# Side-chain replacements at a nanobody interface with a DUF1871 family protein

The starting design was a 121-residue nanobody (VHH) set against a DUF1871 family protein from Alphaproteobacteria, possibly a single domain of it. All structures and changes in binding described here were predicted, not measured. Both chains are numbered sequentially, without an antibody numbering scheme.

Target sequence: MTSAGDRAKAGFEKVRAILHTDWDPIGCGVPLDEYDSYAWPVLALLHRKAERGEVETYLRWAADEAMSSPVPPSRLSAALDKLMMLDLA

Starting nanobody: QVQLVESGGGLVQAGGSLRLSCTASGYTFSIYRMAWYRQAPGKERELVAAILPRGTTKYADSVKGRFTISRDNTKNTVSLQMDSLKPEDTAVYYCNAKSYDVPGMRDYDFWGQGTQVTVSS

CDR3 lay across a helical face of the target, with binder Y100, V102, M105 and D107 packing on a largely nonpolar surface that included target P41, L45, T57, Y58 and W61. CDR1 reached target E65 and A66 through R33, while CDR2 met target D33, E34, D36 and M67 to S69. Each mutant was built on the running best, initially this design, and compared with it.

## The aromatic patch and its polar borders

The first mutant was K58->N/Y100->W. Binder K58 had hydrogen-bonded to target S69 and the S68 backbone, and Y100 had packed on target Y58 and W61. The pair was worth a look because it greatly impaired predicted binding. No reliable pose emerged. Asparagine may have been too short or tryptophan too bulky, but the effects could not be separated.

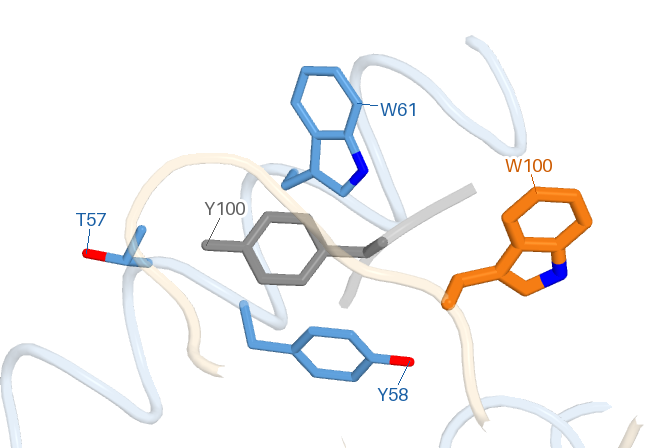
Y100->W beside target T57, Y58 and W61, with the old side chain gray, the new one orange and target residues blue. Here and below, any dashes link polar atoms that lie close in one sampled model; a bond that most other predictions lack is treated as absent in the text.

R33->F/T56->K altered two hydrogen-bonding residues: binder R33 had bonded to the backbone of target E65 and A66, and T56 to target E34. Binding dropped steeply, per the model, and the complex could not be placed with confidence. Phenylalanine cannot donate arginine's hydrogen bonds, a plausible cost, although the lysine may also have contributed.

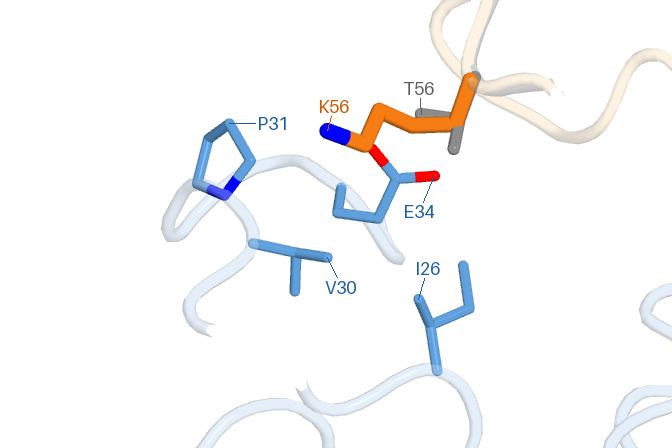
T56->K, overlaid on the earlier pose, with target I26, V30, P31 and E34.

In K98->R/Y100->R, arginines replaced the binder's salt bridge partner for target E65 and its ring on target Y58 and W61. This combination tended to worsen predicted binding severely, leaving no dependable pose. Position 98 kept its charge, so the lost ring was the more obvious suspect, though neither replacement was tested alone.

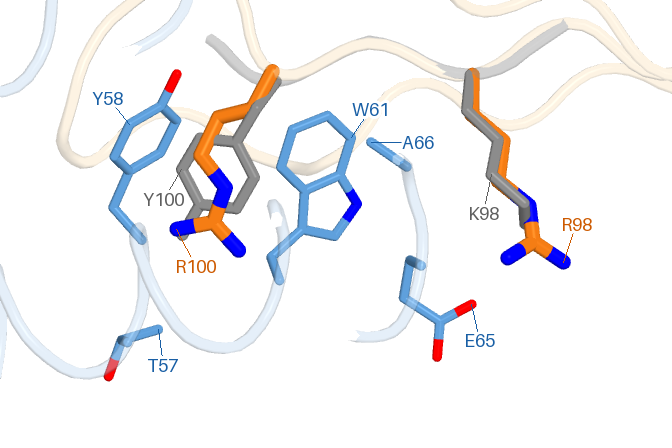
K98->R/Y100->R, overlaid on the earlier pose, with target T57, Y58, W61, E65 and A66.

## Around target W61

S99->L enlarged a CDR3 residue that had only grazed target W61. The predicted change in binding was a large decrease, with no well-defined complex. So light a contact did not explain the loss; leucine may have crowded the loop and displaced its neighbours.

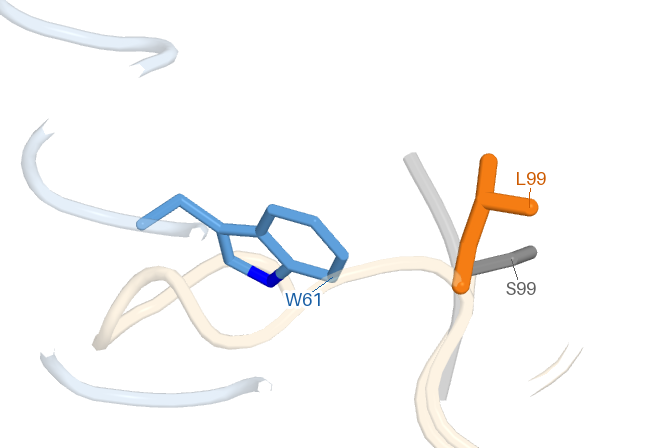
S99->L, overlaid on the earlier pose, beside target W61.

D107->G removed a CDR3 side chain that had packed on target W61. It merited attention because it sharply weakened modelled binding. The pose became uncertain, perhaps because glycine both gave up that packing and made the loop more flexible.

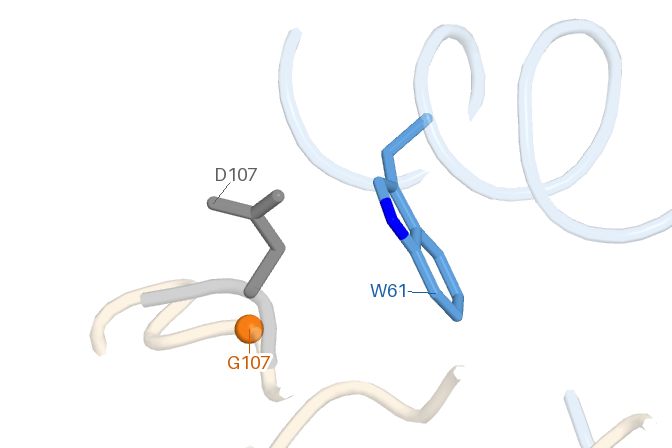
D107->G, overlaid on the earlier pose, beside target W61.

R54->K/D107->E preserved both charges. Binder R54 had packed on target D33 and D36, forming a salt bridge and a backbone hydrogen bond with D33, while D107 had rested on target W61. Binding rose, per the model, and the mutant became the running best. K54 kept only the packing and salt bridge with D33, and E107 still lay on W61. The longer glutamate may have fitted the indole better, but neither replacement could be credited alone.

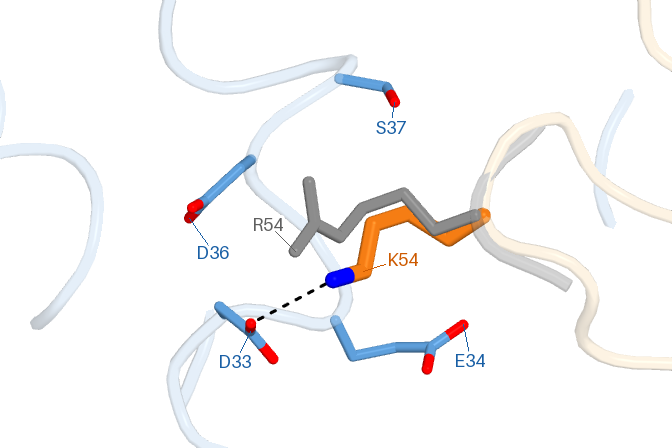
R54->K with target D33, E34, D36 and S37.

## The nonpolar face and the E34 edge

V102->R changed a CDR3 residue that had packed on target P41, L45 and Y58 while its backbone bonded to target R48. It tended to worsen predicted binding drastically, and no credible pose remained. A long, charged side chain probably suited this nonpolar site poorly, particularly near another arginine.

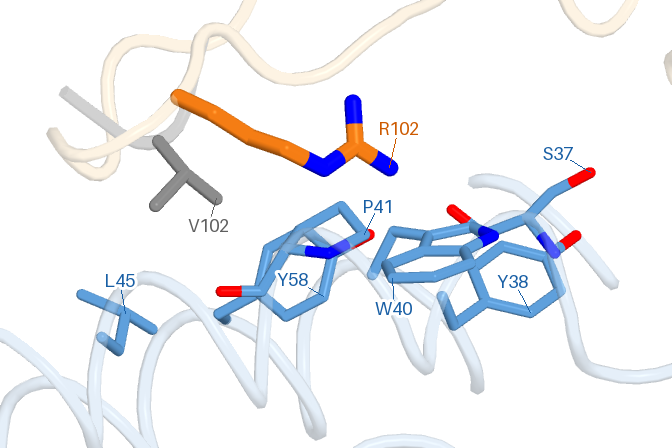
V102->R, overlaid on the earlier pose, with target S37, Y38, W40, P41, L45 and Y58.

T56->K/Y100->S replaced the binder's hydrogen bond partner for target E34 and its ring on target Y58 and W61. The computed change was a large decrease in binding, again without a trustworthy pose. Serine could cover little of the aromatic patch, but the lysine's share of the loss remained unknown.

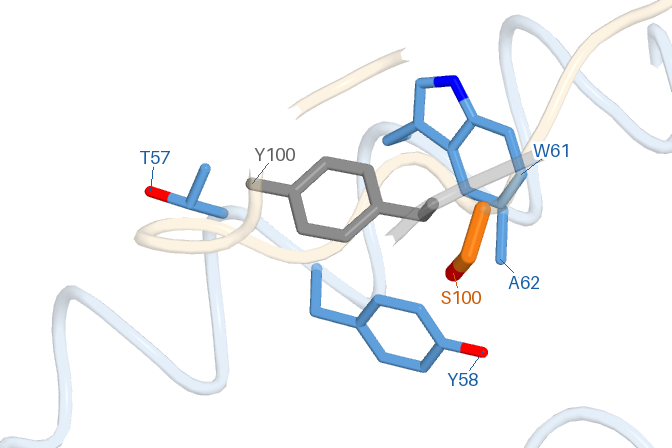
Y100->S, overlaid on the earlier pose, with target T57, Y58, W61 and A62.

Y100->F removed only the hydroxyl from the ring lying on target Y58 and W61. It was worth a look because it improved predicted binding, and it was carried forward. F100 retained both contacts and also packed on target T57. The site appeared to prefer a six-membered ring without a polar tip, consistent with the poor showing of mutants containing tryptophan, arginine or serine there.

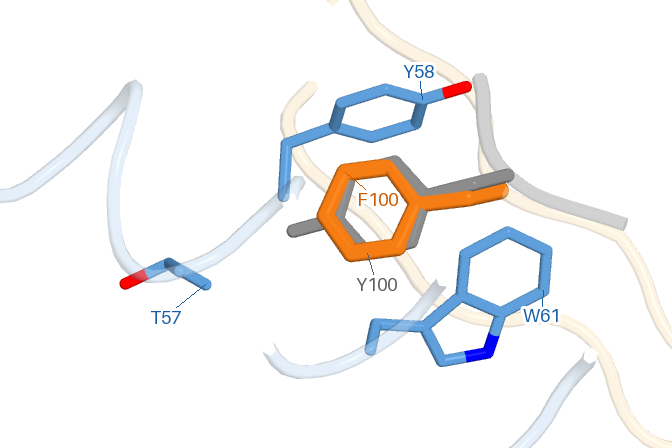
Y100->F with target T57, Y58 and W61.

## CDR2 and the neighbouring CDR1

L52->A shortened the CDR2 residue that had packed on target M67. Binding fell, per the model. A52 merely brushed target Y38, A66 and M67. Binder T56 gained packing on target I26, but R33 lost its bond to the target A66 backbone and K98 its packing on target E65. Leucine's bulk probably helped seat this part of the interface.

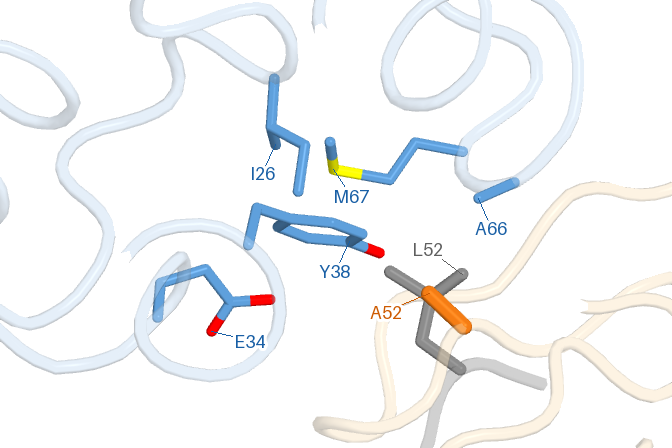
L52->A with target I26, E34, Y38, A66 and M67.

T56->R lengthened a residue that had packed on and hydrogen-bonded to target E34. It tended to improve modelled binding and joined the running best. R56 formed a salt bridge with E34 and packed on both E34 and target I26. Binder R33 gained a hydrogen bond to target S68, while K54 stopped packing on target D33. Arginine seemed to suit adjacent acidic and nonpolar residues. The earlier T56->K mutants may therefore have suffered from their companion replacements, or lysine may have fitted less well.

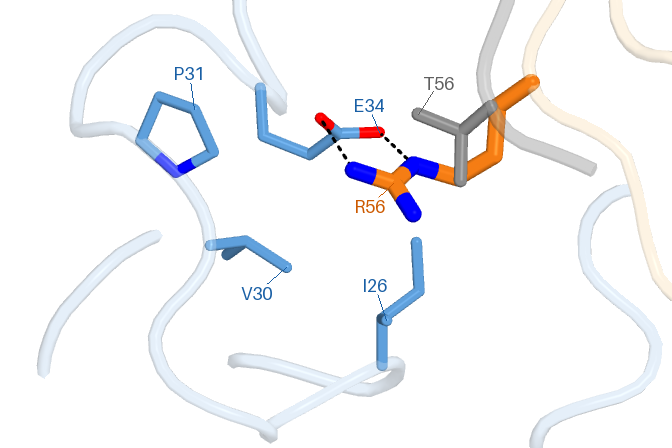
T56->R with target I26, V30, P31 and E34.

K54->A/S99->G trimmed two binder residues that by then made only glancing contact, with target S37 and W61 respectively. The predicted change in binding was an increase, and both were retained. A54 packed on target E34, and G99 still skimmed W61. Binder Y32 now packed on target Y38 and Y58 and hydrogen-bonded to Y58, whereas R33 lost its hydrogen bonds to target E65, A66 and S68. The smaller residues may have let the nanobody settle differently, though their separate roles were unresolved.

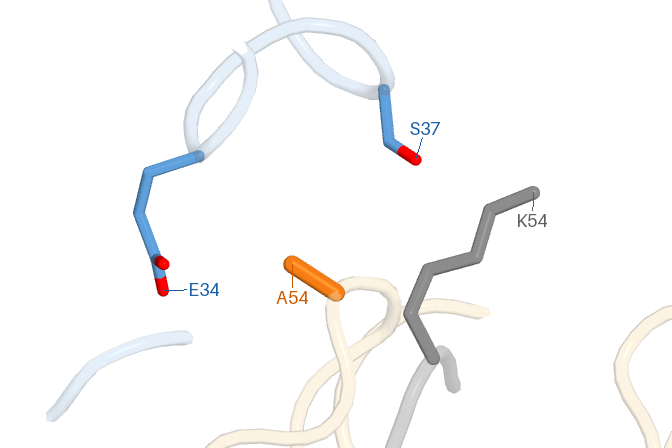
K54->A with target E34 and S37.

Y32->F removed the hydroxyl from a CDR1 tyrosine that had packed on target Y38, Y58 and W61 and hydrogen-bonded to Y58. It deserved notice because it greatly impaired predicted binding. F32 held no persistent contact with the target, and binder E107 lost a hydrogen bond it had been making to W61. Unlike at position 100, the hydroxyl apparently anchored the ring.

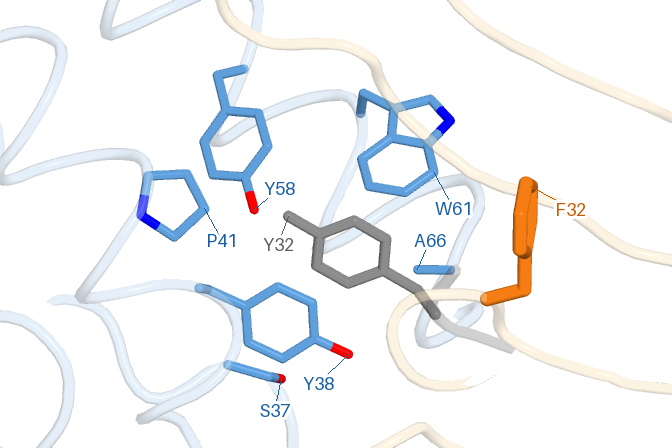
Y32->F with target S37, Y38, P41, Y58, W61 and A66.

P53->L/A54->I enlarged two CDR2 residues that had packed on target S37 and E34, respectively. Binding dropped heavily, per the model, and no convincing pose was found. Two branched side chains may have crowded the target helix, or the loop may have depended on proline's rigidity.

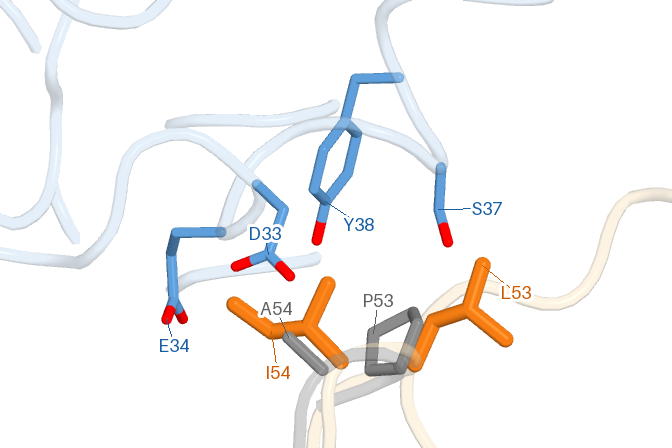
P53->L/A54->I, overlaid on the earlier pose, with target D33, E34, S37 and Y38.

Y32->I/R56->Y replaced the binder tyrosine among target Y38, Y58 and W61, and the arginine on target I26 and E34. The pair tended to worsen predicted binding. I32 packed on Y38 and W61 but lost Y58, and binder Y56 packed on I26 without the E34 salt bridge. Binder K58 gained hydrogen bonds to the backbone of target M67 and S68. Either lost polar contact could have accounted for the decline.

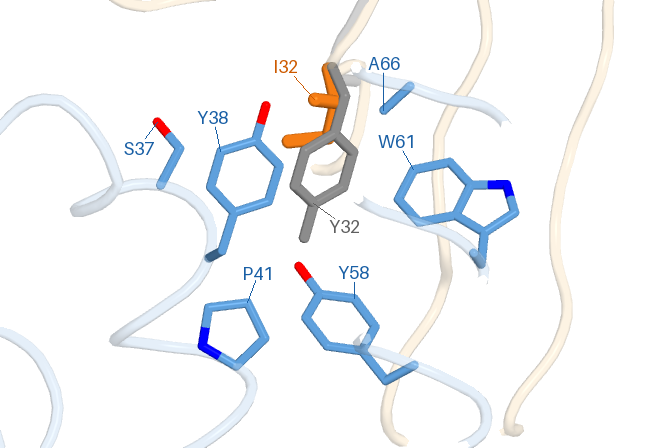
Y32->I with target S37, Y38, P41, Y58, W61 and A66.

## The flanks of the aromatic patch

M105->P changed the CDR3 residue that had packed on target E54 and T57. The computed change in binding was a decrease. P105 hardly reached E54 and no longer met T57, probably because proline lacks methionine's length and restricts the backbone.

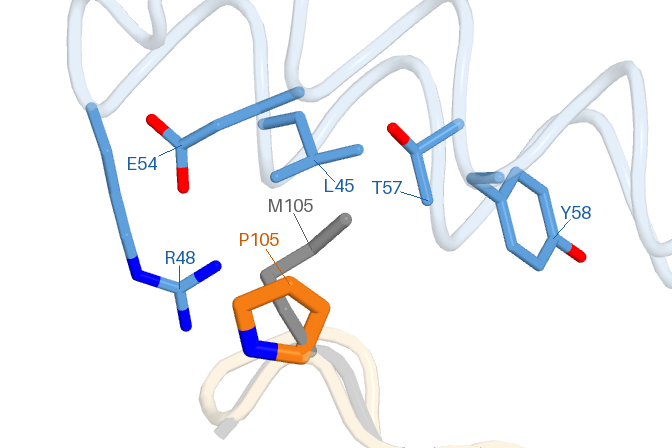
M105->P with target L45, R48, E54, T57 and Y58.

E107->R reversed the charge of a residue that had packed on and hydrogen-bonded to target W61. It was of interest because it weakened predicted binding. R107 kept the packing but not the bond, as expected of a side chain unable to accept a hydrogen bond from the indole. Binder Y32 also lost its contacts with target Y38 and Y58. New contacts from binder K58 to target M67 and S69, and from F100 to target T57, evidently did not compensate.

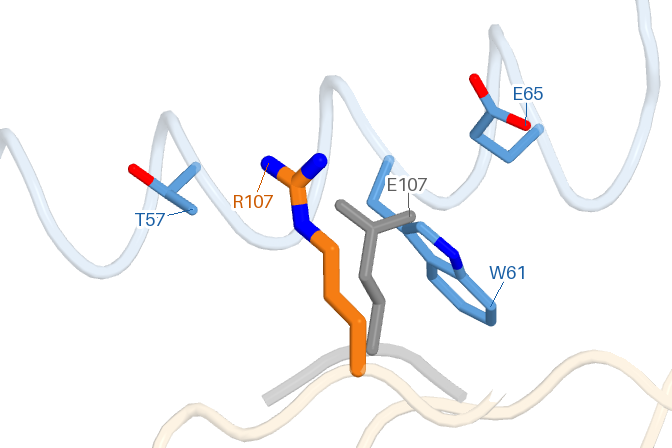
E107->R with target T57, W61 and E65.

L52->F put a ring in place of the CDR2 leucine on target M67. Binding declined, per the model, although F52 packed on both target A66 and M67. The contacts did not explain this; together with L52->A, it suggested a site matched to leucine's size and shape.

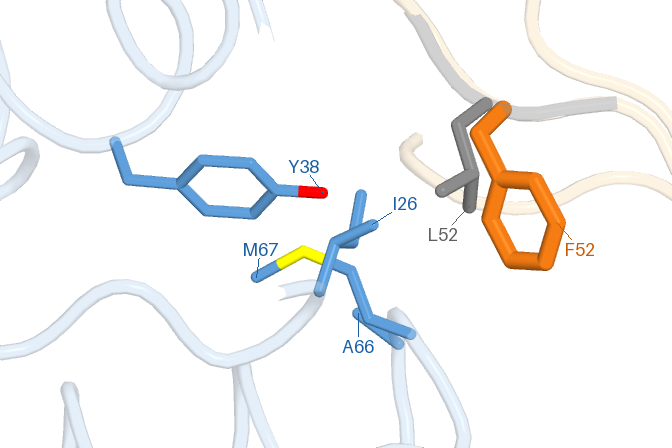
L52->F with target I26, Y38, A66 and M67.

## The resulting interface

The best design overall came from the K54->A/S99->G mutant and differed from the start by R54->A/T56->R/S99->G/Y100->F/D107->E. Its interface was modelled with confidence, and its predicted binding was far better than the starting design's.

Final nanobody: QVQLVESGGGLVQAGGSLRLSCTASGYTFSIYRMAWYRQAPGKERELVAAILPAGRTKYADSVKGRFTISRDNTKNTVSLQMDSLKPEDTAVYYCNAKGFDVPGMREYDFWGQGTQVTVSS

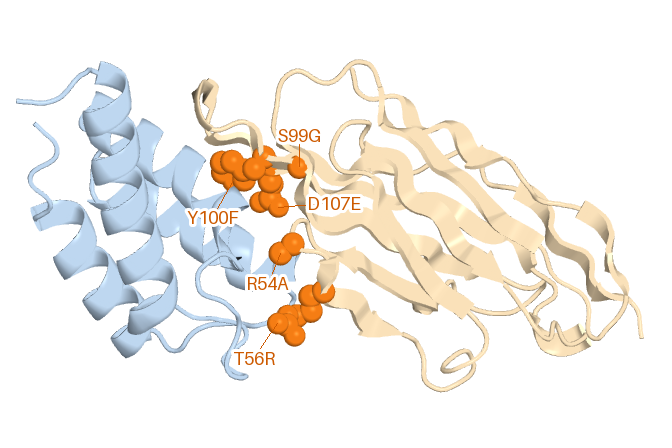
The whole final complex, with the target pale blue, the binder pale orange and side chains differing from the start as orange spheres.

The predictions favored close coverage of target Y58 and W61 by three binder residues: phenylalanine at 100 for nonpolar packing, tyrosine at 32 to hydrogen-bond to Y58 and also cover target Y38, and glutamate at 107 to accept a hydrogen bond from W61. Around them, they favored compact, nonpolar V102 on target P41 and L45, long M105 on target E54 and T57, and medium-sized L52 on target M67.

At the acidic edges, the preferred design paired binder R56 with target E34 and K98 with target E65, and it kept binder P53 and small residues at 54 and 99. R33, P53 and K98 were only ever replaced alongside other residues, so their individual importance was less certain.

The predictions argued against bulk at binder position 99 or at 53 and 54 together, arginine at 102, proline at 105, glycine or arginine at 107, alanine or phenylalanine at 52, and loss of the Y32 hydroxyl.